# Substitutions in a minibinder against a restriction endonuclease domain

The target was a restriction endonuclease domain-containing protein from the unclassified Parcubacteria group.

Target sequence: MSRRHDQYTIHLMRQGELRTETAAPGGQGMLMRRPSLDLWIHDRVAATVAAQAVGYAAYTNIGGHHSMCLTGSFREVSPDVVICDPESFLVDHVVEVEVEDTIQPDTAQRWLDIARAIQGRGVFWILVQPSAIASARQLCDAAGIAAHIGTWSINGDTITITWPVPLRAAPVRH

Starting binder: MMITIEIYEKGELVEKVRVDFDQLPKILRNSVEEPKTWYDDDGNLVIAVRLSDGIINNVFLNEEMAKLVQ

Modelled complex:
Amino acid sequence: MSRRHDQYTIHLMRQGELRTETAAPGGQGMLMRRPSLDLWIHDRVAATVAAQAVGYAAYTNIGGHHSMCLTGSFREVSPDVVICDPESFLVDHVVEVEVEDTIQPDTAQRWLDIARAIQGRGVFWILVQPSAIASARQLCDAAGIAAHIGTWSINGDTITITWPVPLRAAPVRH
Amino acid sequence: MMITIEIYEKGELVEKVRVDFDQLPKILRNSVEEPKTWYDDDGNLVIAVRLSDGIINNVFLNEEMAKLVQ
Repeated sequence: MSRRHDQYTIHLMRQGELRTETAAPGGQGMLMRRPSLDLWIHDRVAATVAAQAVGYAAYTNIGGHHSMCLTGSFREVSPDVVICDPESFLVDHVVEVEVEDTIQPDTAQRWLDIARAIQGRGVFWILVQPSAIASARQLCDAAGIAAHIGTWSINGDTITITWPVPLRAAPVRH
Repeated sequence: MMITIEIYEKGELVEKVRVDFDQLPKILRNSVEEPKTWYDDDGNLVIAVRLSDGIINNVFLNEEMAKLVQ
């Protein structure tokens, strides 16, 4: 967990402004490119997911920092959040966060790589905006990806994660 | 810096991950017995950590990392 809570980032989203950074010389405000705001939202949602993994050990691969990678049979993958047994690094869940309104087809290849890395051992979750559920489901169906599709939303200062089925949060005992 | 961990359950390799080197103190603290160590053919220091549920983590440290833990 970061030593600093990122309340300033939440305030930026509450302003409801997404500024296109088209060379804002002399302007310091909220002139950010959409990709930069999307990345910020993405990382905040992933951190929120990790914080909700009570009873687990959760590792994030966000902000250009990789805390835990999976070395599957095809290639190494770095899901946004890896949720493990608190002692053993056995992976129980992995979560990918998508923030774009429209899920791009190339994203499905990343999802497939992750699904194959955890095949038969962990549960794969994909979190999208509510407006993207149908697109995500269609891509998973077309690619044969077994994943639960949930949502994230931002209301004021609060990020809400809606899991389609309960996330098992029971602590590991003995 | 990342370290490789091979995870064994009932003598079978069930998982292989890479984690941040800063996880090593936690891994060692979770050991229920004195970790067994040896060097593999590639010169890595291997530390076998047995956990309370019987899972074994084989932690692989290259030469540079091995010097940091000695």

All structures and binding effects here were computed rather than measured, and may be mistaken.

## Step 1: Glu15→Gln + Gln23→Val

Binder Glu15 lay against target Leu90 and Val91 and formed a salt bridge with Arg121; binder Gln23 touched target Tyr59. There was reason to expect that the pair made binding much stronger, and this design became the reference for comparison.

Gln15 hydrogen-bonded to the target backbone at Val91 and Arg121, Val23 met target Phe89, and binder Glu9 took over the salt bridge. An amide donor and an added nonpolar contact could both have helped.

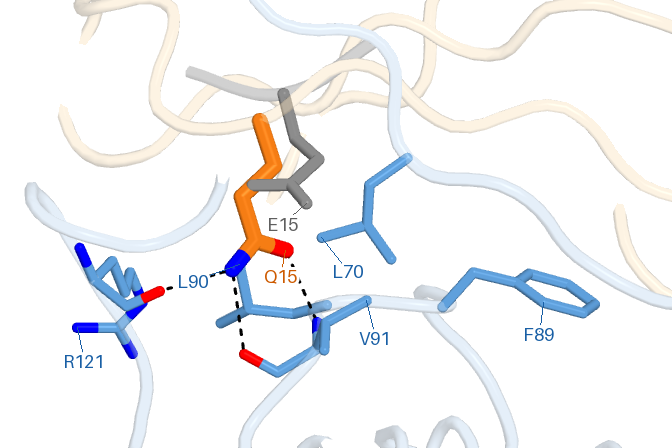
Glu15→Gln near target Leu90, Val91 and Arg121, with the old side chain gray, the new one orange and target residues blue. Throughout, dashed lines are the polar contacts of just the one model drawn; the text follows the consensus of the predictions, so the two can differ.

## Step 2: Asn57→Leu

Binder Asn57 touched target Ser88 and hydrogen-bonded to its backbone. The model suggested that leucine left affinity higher than before, making this the new reference.

Leu57 contacted both Ser88 and Phe89 of the target. Covering the aromatic ring probably outweighed the lost hydrogen bond.

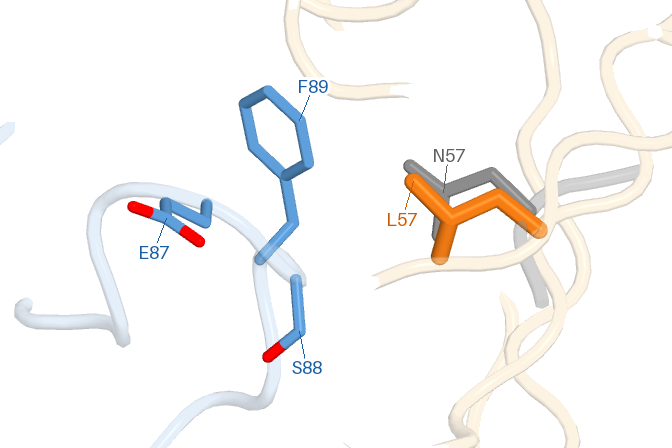
Asn57→Leu beside target Glu87, Ser88 and Phe89.

## Step 3: Gln15→Asp + Asp20→Glu

Binder Gln15 rested on target Leu90, Val91 and Arg121, bonding to the Val91 backbone; binder Asp20 grazed target Ser67. Adding both substitutions was predicted to make little difference to binding, so the reference stood.

Asp15 kept only target Arg121, through a salt bridge, while Glu20 hydrogen-bonded to target His65 and the Ser67 backbone. Gains and losses may have cancelled.

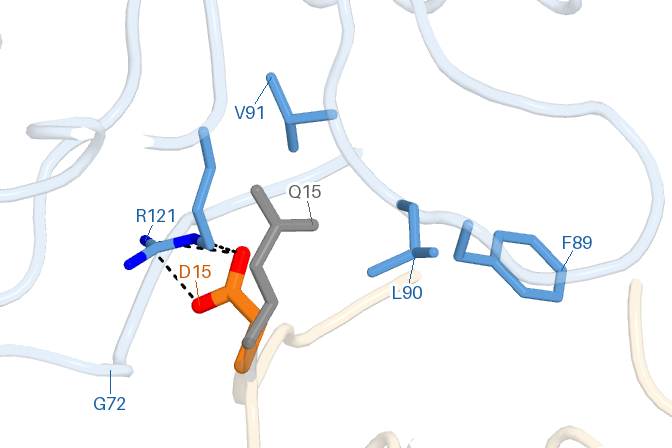
Gln15→Asp near target Leu90, Val91 and Arg121.

## Step 4: Lys26→Arg

Binder Lys26 hydrogen-bonded to the backbone of target Pro86. The substitution was neutral for predicted affinity and was not kept.

Arg26 preserved that bond and added one to target Tyr59. Either long, positive donor apparently served.

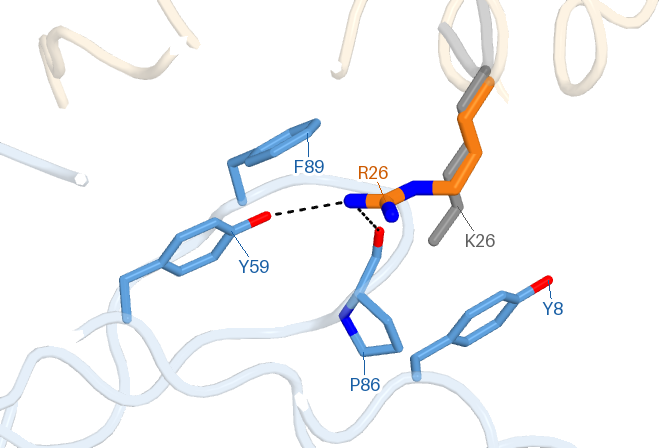
Lys26→Arg near target Tyr59 and Pro86.

## Step 5: Val23→Tyr

Binder Val23 sat against target His5 and Phe89. There was reason to expect weaker binding with tyrosine, which was set aside.

Tyr23 touched target Tyr59 instead, and binder Leu57 lost target Phe89. The large ring probably disturbed packing that compact valine allowed.

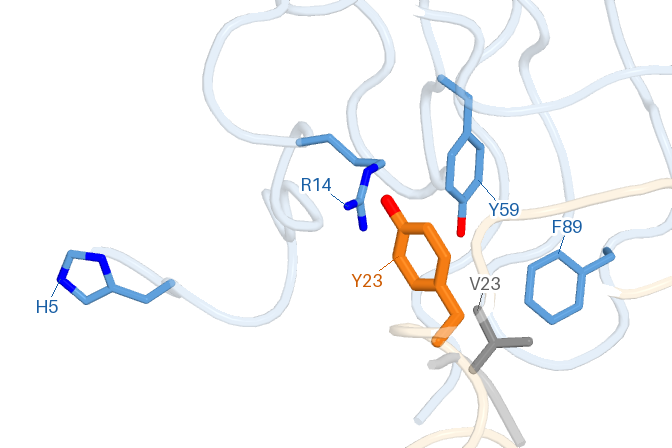
Val23→Tyr among target His5, Tyr59 and Phe89.

## Step 6: Val19→Glu

Binder Val19, on the second strand, contacted target Tyr59. The model suggested that glutamate lowered affinity, and the reference stayed.

Glu19 hydrogen-bonded to Tyr59, but the binder shifted, and its Lys16 and Arg18 lost backbone pairing with target Thr71 and Cys69. Accommodating a charge among aromatic rings may have displaced the strand.

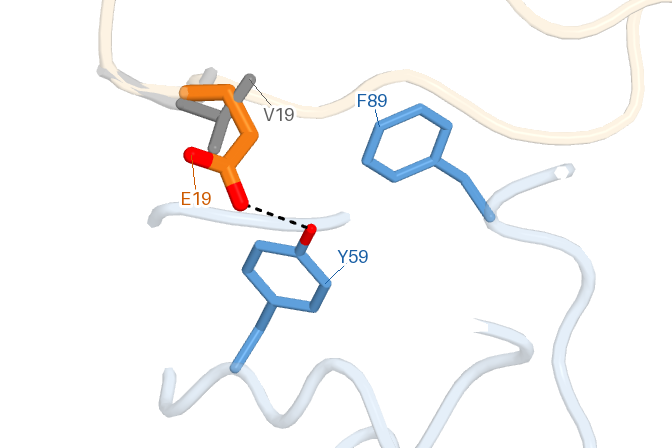
Val19→Glu near target Tyr59 and Phe89, with the old binder laid onto the new pose.

## Step 7: Ile5→Tyr

Binder Ile5 leaned on target Phe89. Introducing tyrosine was expected to make binding much weaker, so isoleucine remained.

Tyr5 still touched Phe89, but binder Ile7 lost that ring, and binder Lys26 lost its bond to target Pro86. The extra bulk likely crowded the cluster around Phe89.

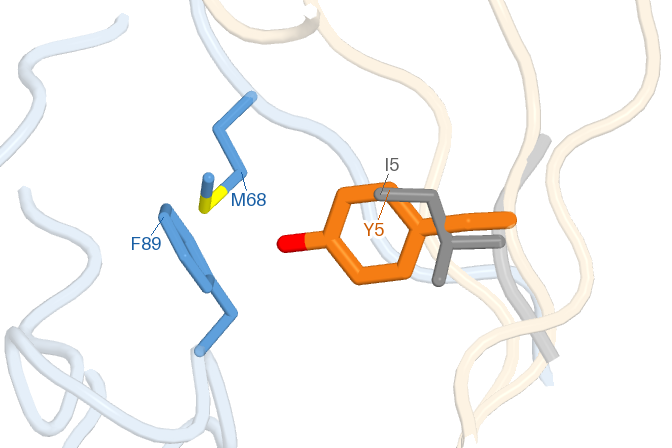
Ile5→Tyr beside target Met68 and Phe89.

## Step 8: Val14→Trp + Phe21→Asn + Lys26→Gln + Leu57→Val

In the binder, Val14 touched target Arg121, Phe21 had no stable partner on the target, Lys26 bonded to target Pro86, and Leu57 covered target Ser88 and Phe89. The substitutions sharply reduced predicted affinity and were dropped.

Trp14 added target His174 and Gln26 kept Pro86, but Val57 fell out of contact. Shortening Leu57 was a plausible cause, though losing Phe21 might also have unsettled the binder's fold.

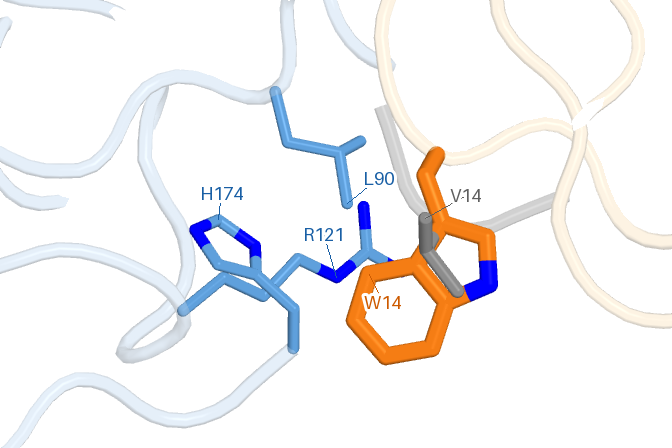
Val14→Trp near target Leu90, Arg121 and His174.

## Step 9: Met2→Ile + Glu9→Asp + Lys16→Ser + Leu51→Ile

Binder Met2 brushed target His66 through Cys69, and binder Glu9, Lys16 and Leu51 engaged target Arg121, Thr71 and Ser88, respectively. There was reason to expect much weaker binding, and none was retained.

Asp9 kept the salt bridge and Ser16 added hydrogen bonds to Thr71. Ile2 lost contact, Ile51 met target Glu87, and binder Ile5 and Ile55 left target Phe89 and Leu90. Poorer nonpolar packing may have been responsible, but no substitution could be singled out.

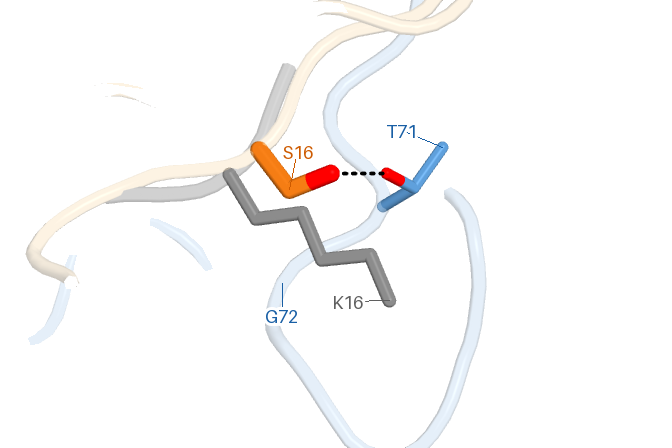
Lys16→Ser beside target Thr71 and Gly72.

## Step 10: Val14→Tyr

Binder Val14 lay against target Arg121. The model suggested that tyrosine left affinity lower than before, so valine stayed.

Tyr14 reached target Leu90 and Arg173, but binder Glu9 lost its salt bridge, as it had with Trp14, and binder Gln15 lost its bond to target Val91. The ring seemingly gained contacts at its neighbors' expense.

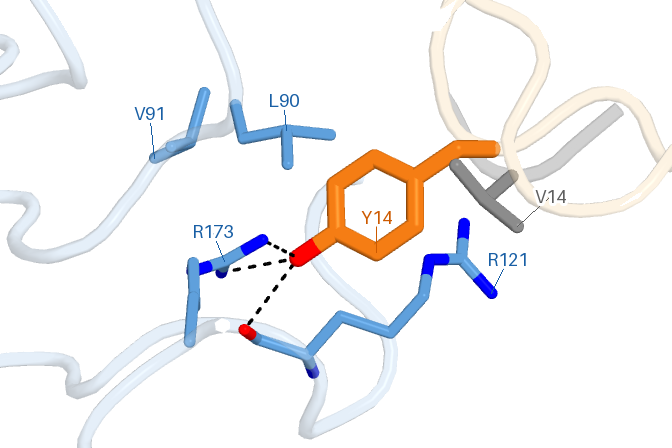
Val14→Tyr among target Leu90, Arg121 and Arg173.

## Step 11: Lys16→Val

Binder Lys16 touched target Thr71 and paired with its backbone. Placing valine there was expected to leave binding about the same, and the reference was unchanged.

Val16 made the same contacts, suggesting that this position worked mainly through its backbone.

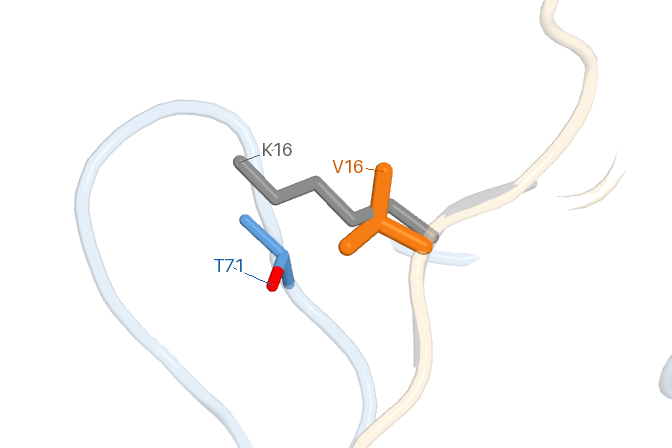
Lys16→Val beside target Thr71.

## Step 12: Ile7→Phe

Binder Ile7 contacted target Phe89 and Leu90. The substitution reduced computed affinity and was discarded.

Phe7 retained both partners, but binder Ile5 lost Phe89 and binder Val17 lost target Met68. As at position 5, a ring probably disrupted closely fitted aliphatic side chains.

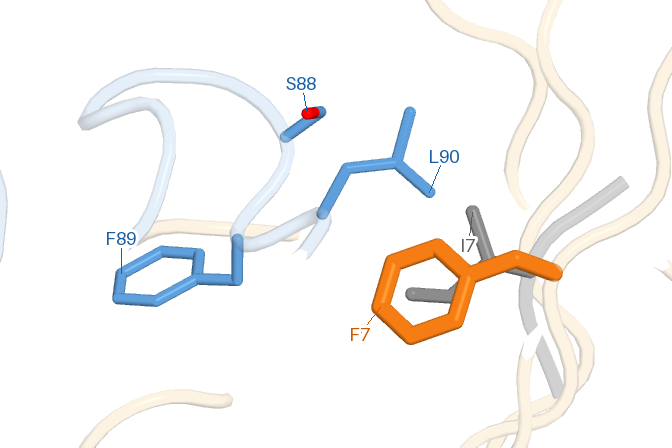
Ile7→Phe near target Ser88, Phe89 and Leu90.

## Step 13: Gln15→Asp + Lys16→Gln + Val23→Asn + Ile27→Leu

Binder Gln15 bonded to target Val91, binder Lys16 paired with target Thr71, and binder Val23 and Ile27 both touched target Phe89. There was reason to expect weaker binding from this set, so the reference held.

Gln16 and Asn23 gained hydrogen bonds to the target, and Leu27 kept Phe89. However, Asp15 made only glancing contacts and binder Glu9 lost target Arg121. The new bonds perhaps could not offset those losses.

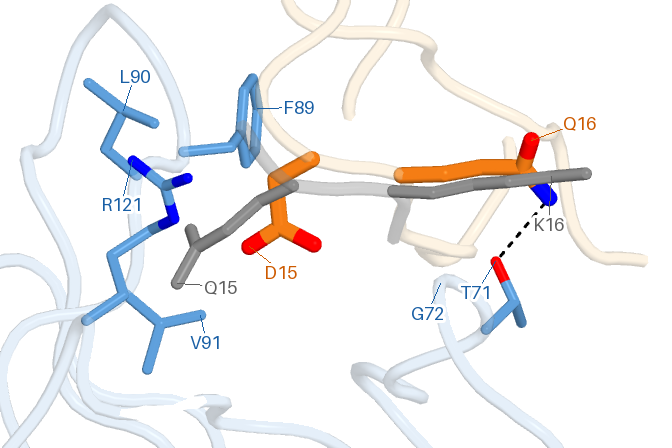
Gln15→Asp and Lys16→Gln near target Thr71, Gly72, Val91 and Arg121.

## Step 14: Ile5→Val + Gln15→Thr

Binder Ile5 rested on target Phe89, and binder Gln15 spanned target Leu90, Val91 and Arg121. The model suggested that the pair lowered affinity, and neither was kept.

Val5 scarcely reached Phe89, and Thr15 had no lasting target contact. Both were probably too short, though their effects were not separated.

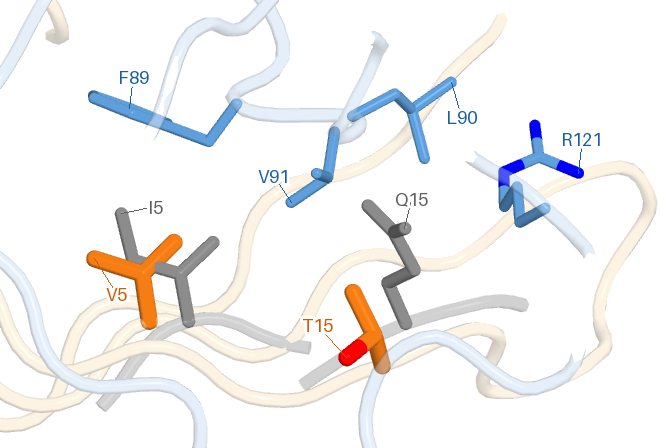
Ile5→Val and Gln15→Thr near target Phe89, Leu90, Val91 and Arg121.

## Step 15: Met2→Leu + Asp20→Glu + Lys26→Arg + Ile27→Thr

Binder Met2 and Asp20 skimmed the target around Ser67, binder Lys26 bonded to target Pro86, and binder Ile27 touched target Phe89. Adding these substitutions was predicted to make binding tighter, and all four entered the new reference.

Leu2 settled against target His66 and Ser67, while Glu20 formed hydrogen bonds with Ser67, including backbone pairing. Arg26 kept Pro86, and Thr27 only grazed Phe89. A firmer hold around Ser67 was a likely explanation, although only Lys26→Arg had been tried alone.

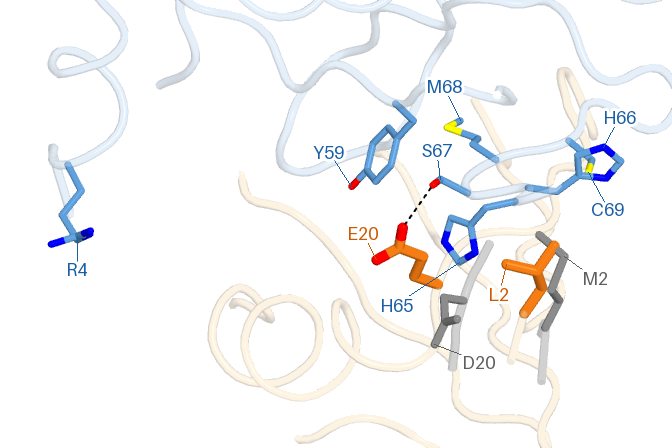
Met2→Leu and Asp20→Glu near target His65, His66, Ser67 and Met68.

## Step 16: Glu9→Lys + Gln15→His + Thr27→Val + Asn30→Asp

Binder Glu9, Gln15, Thr27 and Asn30 met target Arg121, Val91, Phe89 and Glu87, respectively, Thr27 only lightly. The substitutions greatly reduced predicted affinity and were not adopted.

His15 kept the Val91 bond and Val27 lay against Phe89. Lys9 lost the salt bridge, although binder Glu12 supplied another, and Asp30 placed negative charge beside Glu87. The charge changes were the likeliest suspects.

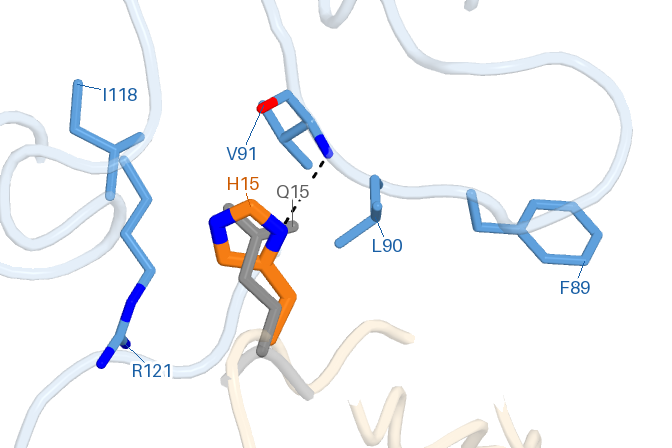
Gln15→His near target Leu90, Val91 and Arg121.

## Step 17: Ile7→Tyr + Gln15→Glu + Arg26→Asn + Ile55→Met

Binder Ile7 touched target Phe89 and Leu90, while binder Gln15, Arg26 and Ile55 engaged target Val91, Pro86 and Ser88, respectively. There was reason to expect far weaker binding, and the reference remained.

The binder could not be placed reliably on the target, leaving no contacts to explain the result.

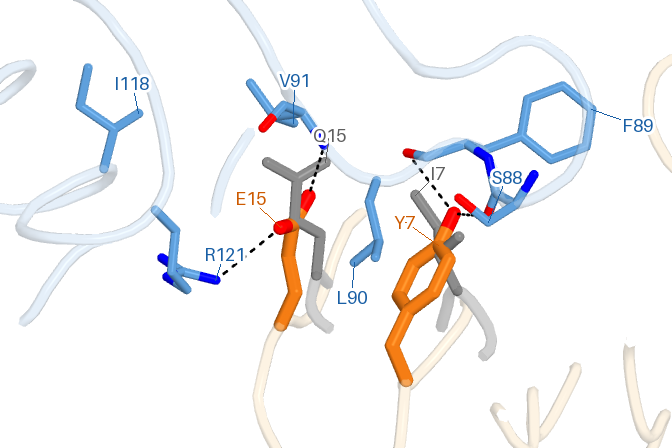
Ile7→Tyr and Gln15→Glu with target Phe89, Leu90, Val91 and Arg121.

## The final design

The best design came from step 15 and also carried the substitutions of steps 1 and 2. Its interface was modelled confidently, and its predicted binding was much stronger than at the start.

Final binder: MLITIEIYEKGELVQKVRVEFDVLPRTLRNSVEEPKTWYDDDGNLVIAVRLSDGIILNVFLNEEMAKLVQ

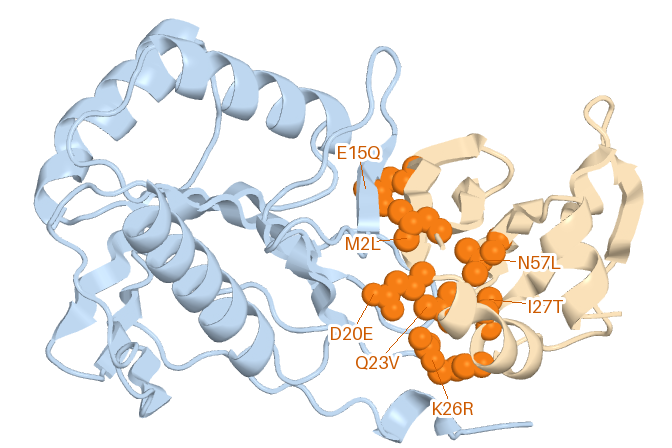
The final complex, with the target pale blue, the binder pale orange and side chains differing from the start as orange spheres.

## What this target wants from a binder

The predictions favored medium-sized aliphatic side chains around target Phe89 and Leu90, supplied by binder Ile5, Ile7, Val23 and Leu57. They also favored backbone pairing from binder positions 16, 18 and 20 to target Thr71, Cys69 and Ser67, with nonpolar Val17 and Val19 against target Met68 and Tyr59. Position 16 accepted lysine or valine.

Around this core, the preferred binder offered Gln15 to the target Val91 backbone, Glu9 to target Arg121, Arg18 to target Glu76, and lysine or arginine at position 26 to target Pro86. Leu2 and Glu20 near target Ser67 were favored as part of a group.

The predictions argued against aromatic rings at binder positions 5, 7, 14 and 23, and against glutamate at 19. Less certainly, since these came in combinations, they disfavored shortening positions 5, 15 or 57, reversing the charge at 9, and placing an acid beside target Glu87.